The target is a DUF1232 domain-containing protein from Cytophagales: MRNRTDDFLTKVLQFINKEEAEDIAQKPGEIDQLVDKSKRKMTSVKGKQKVNFKDFFFHLTTFQRLLRAYARKEYPSLPWKSLLSIIGAILYFINPLDLIPDFIPAIGLIDDITLLAWVYKSIAGDVARFEVWEQNRRIAHN

The starting binder is a nanobody: EVQLVESGGGVVQPGGSLRLSCVASRIDYDMNLVAWYRQTPGNQRDWLATISYKGGTEYADSVKGRFTVSRDNAKNTVYLQMNSLRPEDTALYYCRDGIYEYWGQGTLVTVSS

Here is the predicted structure of the unmutated complex.
């Protein structure tokens, strides 16, 4: 079952990437707008969530910082596939119902929290490299 | 290091019910995608049910209608409600984290008269 769920999440992400993510990835202004939209929705969701939602917000805010640094050309070394995956997960977080065709089976297992956690895990190496870069940047500005 | 911990197993008569629980070994780990499996001696682990963070579910045909997976995210706990138990349901029951692939040690369910 894990393999079937992984396959389904991959198909959802590929569908999202085909439709919107590549256009956004090529336009730094669109990336900035995506980050801003995700921050606004995060604030709305945060007021309604239970205490144990902290990993989701940690993952989401990490992606927001990463996308911002990428859009400003401060961290351009993110692989293209990873950039698209992050954009796709955030697009799904912003508008989950509008992006999945009704004919995709097992839709009950797909939610924005699950997809975002899955993407975070699948690109954990890239995220770790970004975090090292980010920490070193803070030390350099002291 | 995170491990999942199952509880609620025991001995029950045919037709009876049990509710299993799954928690994380560390209080600071939020479970996300969680699946239930069972295993009898000499066999592979059989998938039973999966639940997403927001409560979406999927069931194996063999347990559909008898087993219900649920969660309480405020308590960071996932449950498996097992009804109409049969001797064939006797097994070691495991929960598994579907994102990071952590397993539990299992909880034994015995259905016998």
């Amino acid at each position: 079952m894990r393999n079937r769920t992984d396959d389904f999440l991959t198909k959802v992400l590929q569908f999202i990437n085909k439709e919107e993510a590549e256009d956004i990835a090529q336009k730094p202004g669109e990336i900035d707008q995506l980050v801003d939209k995700s921050k606004r929705k995060m604030t709305s969701v945060k007021g309604k969530q239970k205490v144990n939602f902290k990993d989701f917000f940690f993952h989401l805010t990490t992606f927001q910082r990463l996308l911002r640094a990428y859009a400003r050309k401060e961290y351009p070394s993110l692989p293209w596939k990873s950039l698209l995956s992050i954009i796709g997960a955030i697009l799904y977080f912003i508008n989950p119902l509008d992006l999945i065709p009704d004919f995709i089976p097992a839709i009950g297992l797909i939610d924005d929290i699950t997809l975002l956690a899955w993407v975070y895990k699948s690109i954990a190496g890239d995220v770790a490299r970004f975090e090292v870069w980010e920490q070193n940047r803070r030390i350099a500005h002291n | 290091e995170v491990q999942l911990v199952e509880s609620g197993g025991g001995v029950v008569q045919p037709g009876g019910s049990l509710r299993l629980s799954c928690v994380a070994s560390r209080i600071d780990y939020d479970m996300n995608l969680v699946a239930w499996y069972r295993q009898t001696p000499g066999n592979q682990r059989d998938w039973l049910a999966t639940i997403s963070y927001k409560g979406g579910t999927e069931y194996a045909d063999s347990v559909k209608g008898r087993f219900t997976v649920s969660r309480d995210n405020a308590k960071n706990t996932v449950y498996l409600q097992m009804n109409s138990l049969r001797p064939e349901d006797t097994a070691l029951y495991y929960c598994r984290d579907g994102i990071y692939e952590y397993w539990g040690q299992g909880t034994l369910v015995t259905v016998s008269s």

The site is largely helical. The binder's CDR2 lies against target L109, D111, D112 and I113 and a loop bearing N52 and F53. CDR1 meets target T5, K54 and T114, while CDR3 rests on target W118 and K121. Numbering runs sequentially along each chain, without an antibody scheme.

All structures and outcomes here are computational predictions, and none has been tested experimentally. Each trial mutates the incumbent, the best design so far.

## Trial 1: Y53F

Q: What happens when Y53F removes a hydroxyl from CDR2?

A: The design ranks better and becomes the incumbent. The tyrosine's hydrogen bond to the target N52 backbone disappears, but phenylalanine still packs against target F53 and I113, and its backbone now bonds to target D111 and T114. Losing the hydroxyl may let the loop settle more favorably.

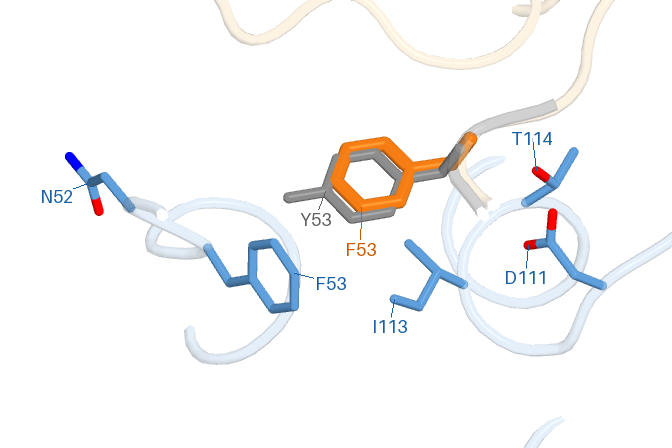
Y53F, with the old side chain gray, the new one orange, and target N52, F53, D111, I113 and T114 blue. Throughout, dashed lines are the polar contacts of just the one model drawn; the discussion ignores those that don't recur across predictions.

## Trial 2: E58D and G98P

Q: How do E58D in CDR2 and G98P in CDR3 fare together?

A: The pair is far superior by the score, and both carry forward. The shorter D58 keeps the salt bridge to target R4 and adds packing against R4, A106 and L109. P98 rests on target T5, where glycine only grazed D6, and binder R96 gains a salt bridge to target D6. A closer fit and a stiffer CDR3 could both contribute, but their effects cannot be separated.

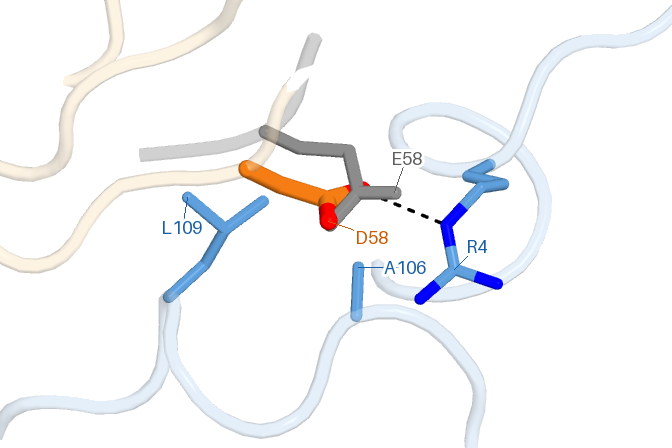
E58D beside target R4, A106 and L109.

## Trial 3: F53Y and D58E

Q: What if F53Y and D58E restore the original CDR2 while P98 stays?

A: This ranks far worse. Y53 bonds to target N52 but loses its packing on target V51 and F53 and its backbone bond to D111. E58 retains the salt bridge to target R4 but leaves A106, and P98 comes off target T5. The proline alone apparently cannot sustain the improved interface.

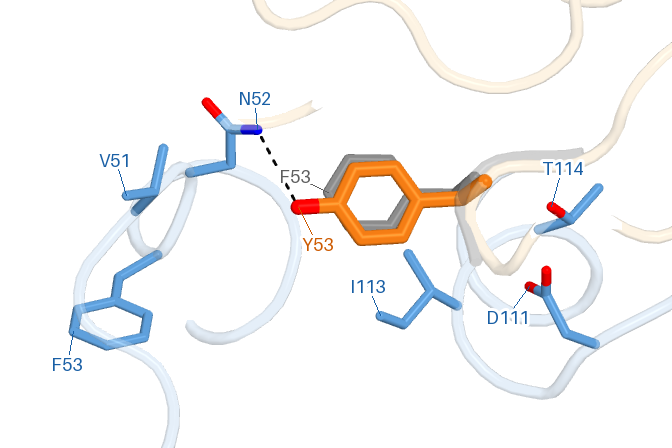
F53Y among target V51, N52, F53, D111, I113 and T114.

## Trial 4: I51N

Q: How does the polar mutation I51N affect CDR2?

A: It is inferior by the score. Both residues only brush target L109, so direct contacts do not explain the result. Elsewhere, binder N32 rearranges its hydrogen bonds and gains contact with target A117. Isoleucine may help support the loop from within the nanobody.

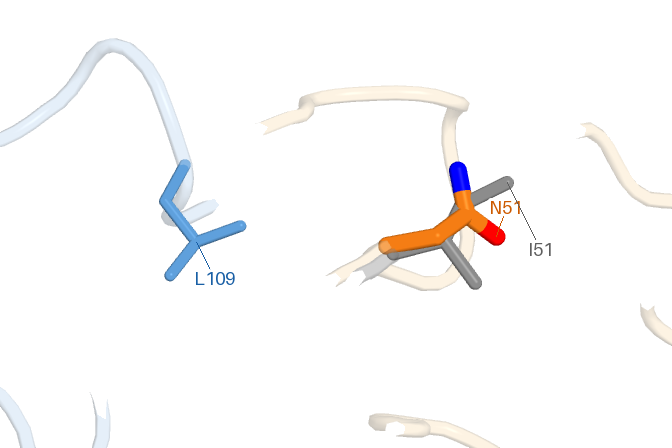
I51N near target L109.

## Trial 5: F53L

Q: What comes of F53L, exchanging the CDR2 ring for a branched hydrophobe?

A: The variant ranks far worse. Phenylalanine packs against target V51, F53 and I113, whereas the leucine design cannot be placed reliably. Hydrophobicity alone seems insufficient, and the ring's size and flat face may matter.

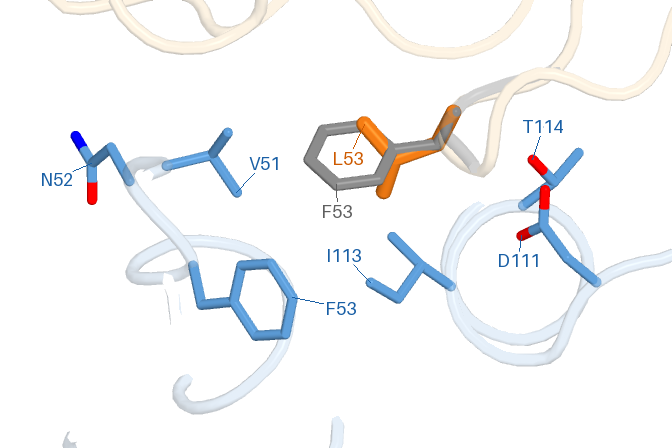
F53L laid onto the earlier design's pose, with target V51, N52, F53, D111, I113 and T114.

## Trial 6: D58Q

Q: Where does D58Q, a longer, neutral side chain in CDR2, leave the design?

A: Far inferior by the score. Aspartate pairs with target R4 and fits against A106 and L109, while the glutamine variant's placement is uncertain. Glutamine cannot form that salt bridge, and its extra length may also fit poorly.

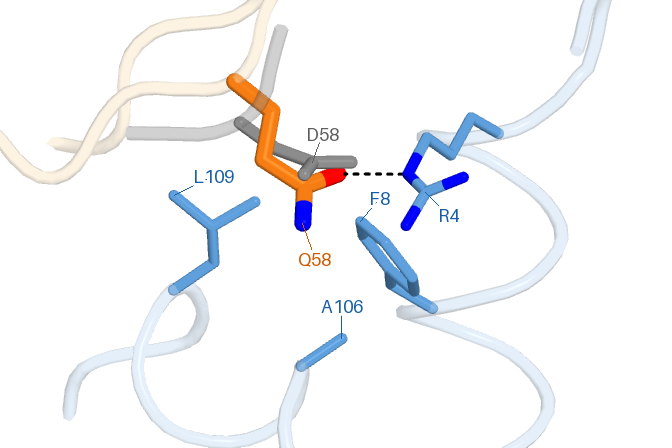
D58Q with target R4, F8, A106 and L109.

## Trial 7: R96K

Q: What does R96K, trading one positive residue for another in CDR3, do?

A: It ranks far worse than the incumbent. Arginine forms a salt bridge with target D6, which lysine hardly reaches, and binder P98 loses contact with target T5. Arginine's longer reach and broad guanidinium group probably suit this acid better.

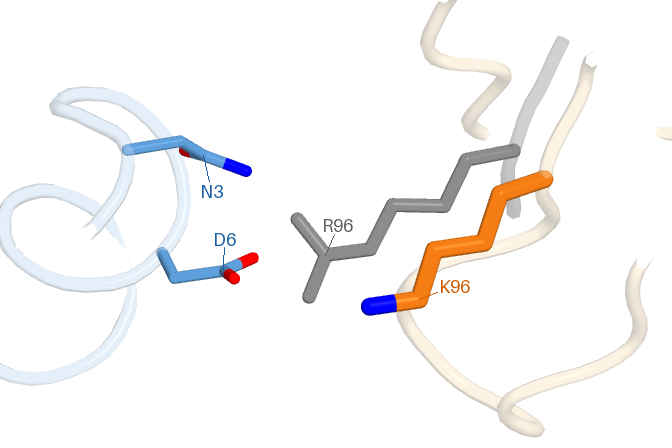
R96K near target N3 and D6.

## Trial 8: N32E and I99V

Q: How does N32E in CDR1 combine with I99V in CDR3?

A: By the score, the combination is far inferior. In the incumbent, N32 hydrogen-bonds to target T114 and the I113 backbone, while I99 lies against target A117, W118 and K121. The variant has no dependable pose. The added charge, the smaller hydrophobe or both could be responsible.

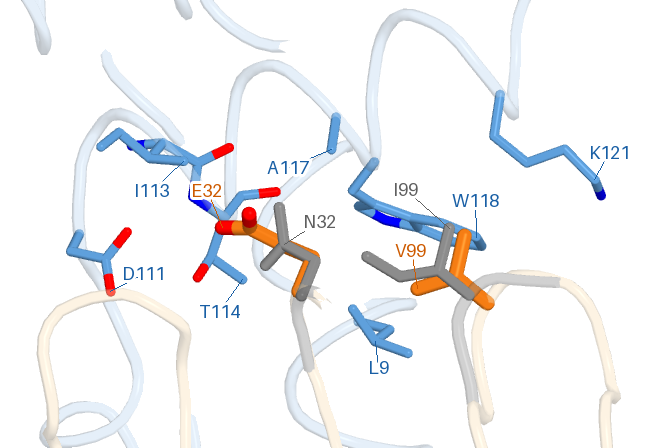
N32E and I99V laid onto the earlier design's pose, with target residues including I113, T114, A117, W118 and K121.

## Trial 9: Y100R

Q: What follows when Y100R adds a positive charge to CDR3?

A: The design ranks far worse. Tyrosine leans against target K121, and with arginine the complex is too uncertain to interpret. Swapping an aromatic surface for a like charge beside that lysine is a plausible cause.

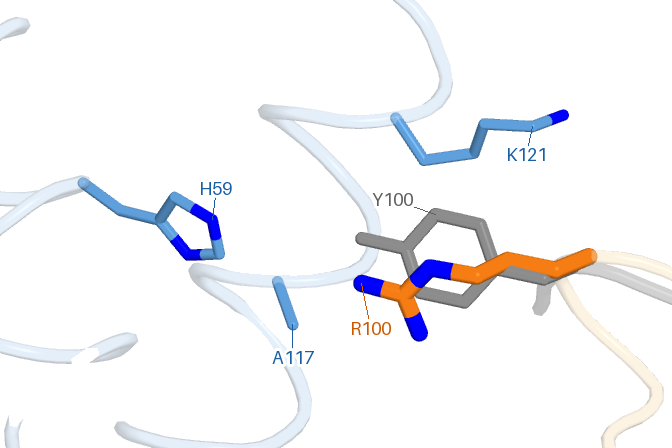
Y100R laid onto the earlier design's pose, with target H59, A117 and K121.

## Trial 10: D30I

Q: How does D30I, replacing a CDR1 acid with a hydrophobe, compare?

A: It is superior by the score and becomes the new incumbent. D30 forms a salt bridge with target K54 but also sits near the negative D55. Isoleucine only skims target N52 and D55, so relief of repulsion seems a likelier benefit than its own packing.

Binder N32 also gives up its hydrogen bonds to target I113 and T114 and settles against A117. Those bonds vanish with I51N too, so their loss alone is unlikely to explain that trial.

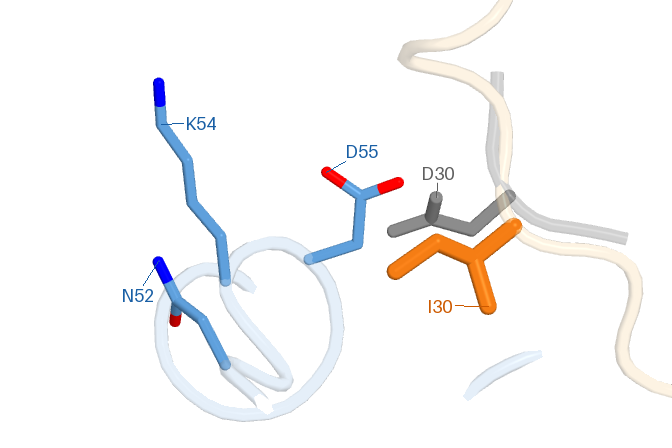
D30I beside target N52, K54 and D55.

## Trial 11: I99L

Q: What is the effect of I99L, which moves a side-chain branch in CDR3?

A: Leucine ranks far worse. Isoleucine nestles against target W118 and K121, but no trustworthy arrangement emerges for its isomer. With size and hydrophobicity nearly unchanged, shape or backbone preference is the likely difference.

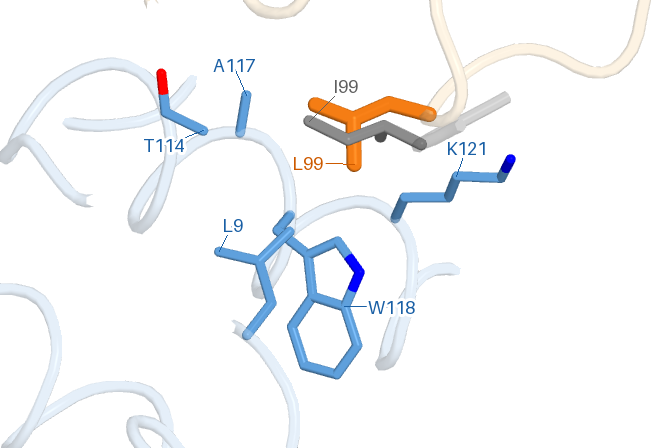
I99L with target L9, T114, A117, W118 and K121.

## Trial 12: K54D

Q: What happens when K54D reverses a charge in CDR2?

A: The result is far inferior by the score. Binder K54 forms a salt bridge with target D112, packs against D111 and I113, and bonds to D111 through its backbone. Aspartate holds no consistent contact, and the nanobody adopts a different pose. Repulsion from the two target acids could explain the move.

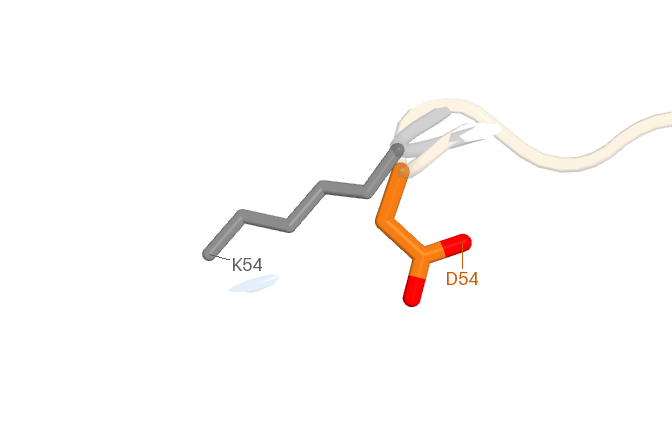
K54D, with the old binder laid onto the new pose and no target residue close enough to draw.

## Trial 13: T50V and G56F

Q: How does a more hydrophobic CDR2, with T50V and G56F, fare?

A: It ranks far worse. T50 hydrogen-bonds to target T5 and packs against T5 and L109, while valine scarcely meets T5. F56 reaches target F8, L109 and I110, where glycine made little contact, yet binder D58 loses its packing on target A106 and L109. The missing hydroxyl or displacement by the new ring may outweigh the added contacts.

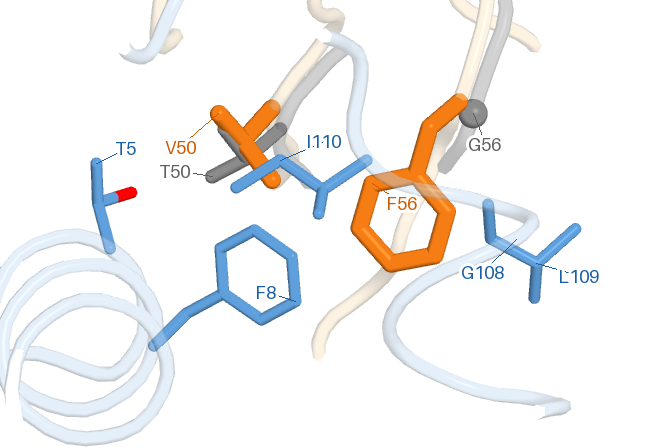
T50V and G56F among target T5, F8, G108, L109 and I110.

## Trial 14: S52T

Q: What does S52T, adding a methyl group in CDR2, change?

A: Threonine is far inferior by the score. It keeps serine's hydrogen bond to target D111 but loses the bond to the L109 backbone and the packing on L109 and T114. Binder T50 loses packing too, although new contacts appear at target N3, R4 and T5. The methyl may crowd a tight spot and shift the binder.

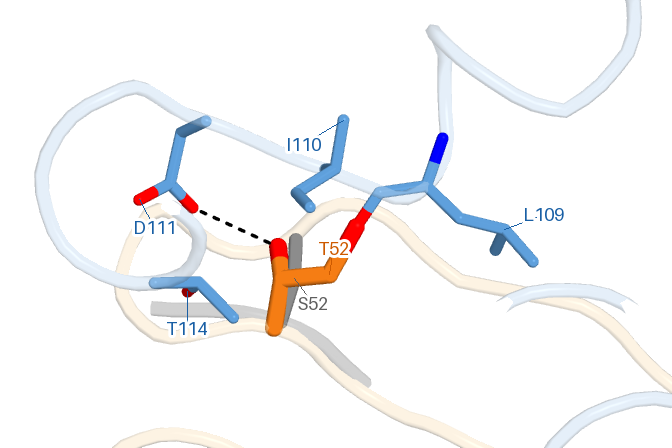
S52T beside target L109, I110, D111 and T114.

## Trial 15: D58S

Q: How does D58S, a small, neutral side chain in CDR2, rank?

A: Far worse than the incumbent. Aspartate's contacts with target R4, A106 and L109 disappear, and serine finds no lasting partner. Binder L33, W47 and P98 also lose contacts, suggesting that D58 helps position the wider interface.

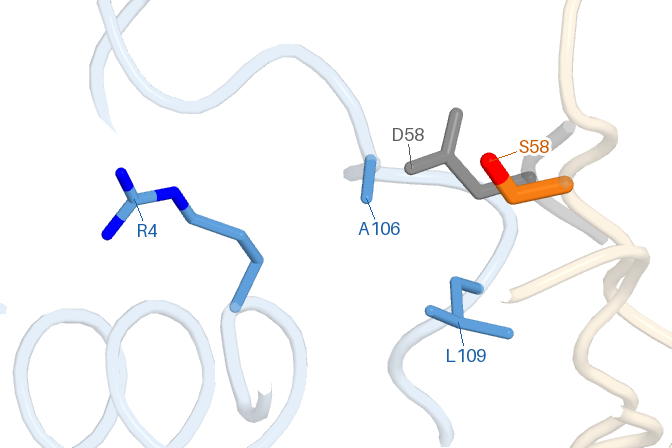
D58S near target R4, A106 and L109.

## What the target wants

The best design carries D30I, Y53F, E58D and G98P, ranks far better than the start, and has a confidently predicted interface.

Its sequence is: EVQLVESGGGVVQPGGSLRLSCVASRIDYIMNLVAWYRQTPGNQRDWLATISFKGGTDYADSVKGRFTVSRDNAKNTVYLQMNSLRPEDTALYYCRDPIYEYWGQGTLVTVSS

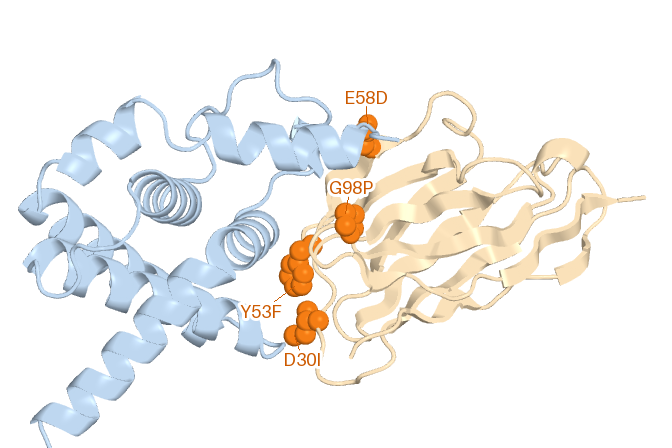
The final complex, with the target pale blue, the binder pale orange, and side chains that differ from the start as orange spheres.

The predictions favor a closely fitted CDR2. That means a small serine at 52 beside target L109 and D111, phenylalanine at 53 against target F53 and I113, and lysine at 54 facing target D112. Position 58 appears to need both negative charge and short reach to engage target R4 while packing on A106 and L109. Binder T50 adds a hydrogen bond to target T5, though its contribution is never isolated, and I51 is best left hydrophobic.

In CDR3, the models favor arginine at 96 for target D6, isoleucine at 99 for target W118 and K121, and tyrosine over arginine at 100. Binder P98 rests on target T5, with its separate benefit unresolved. In CDR1, they prefer isoleucine at 30 to an acid near target D55.

The predictions argue against placing like charges together, neutralizing D58, or adding bulk that disturbs existing contacts. Even R96K, I99L and S52T rank far worse, so predicted binding at this site seems to depend on precise side-chain shape as well as chemical class.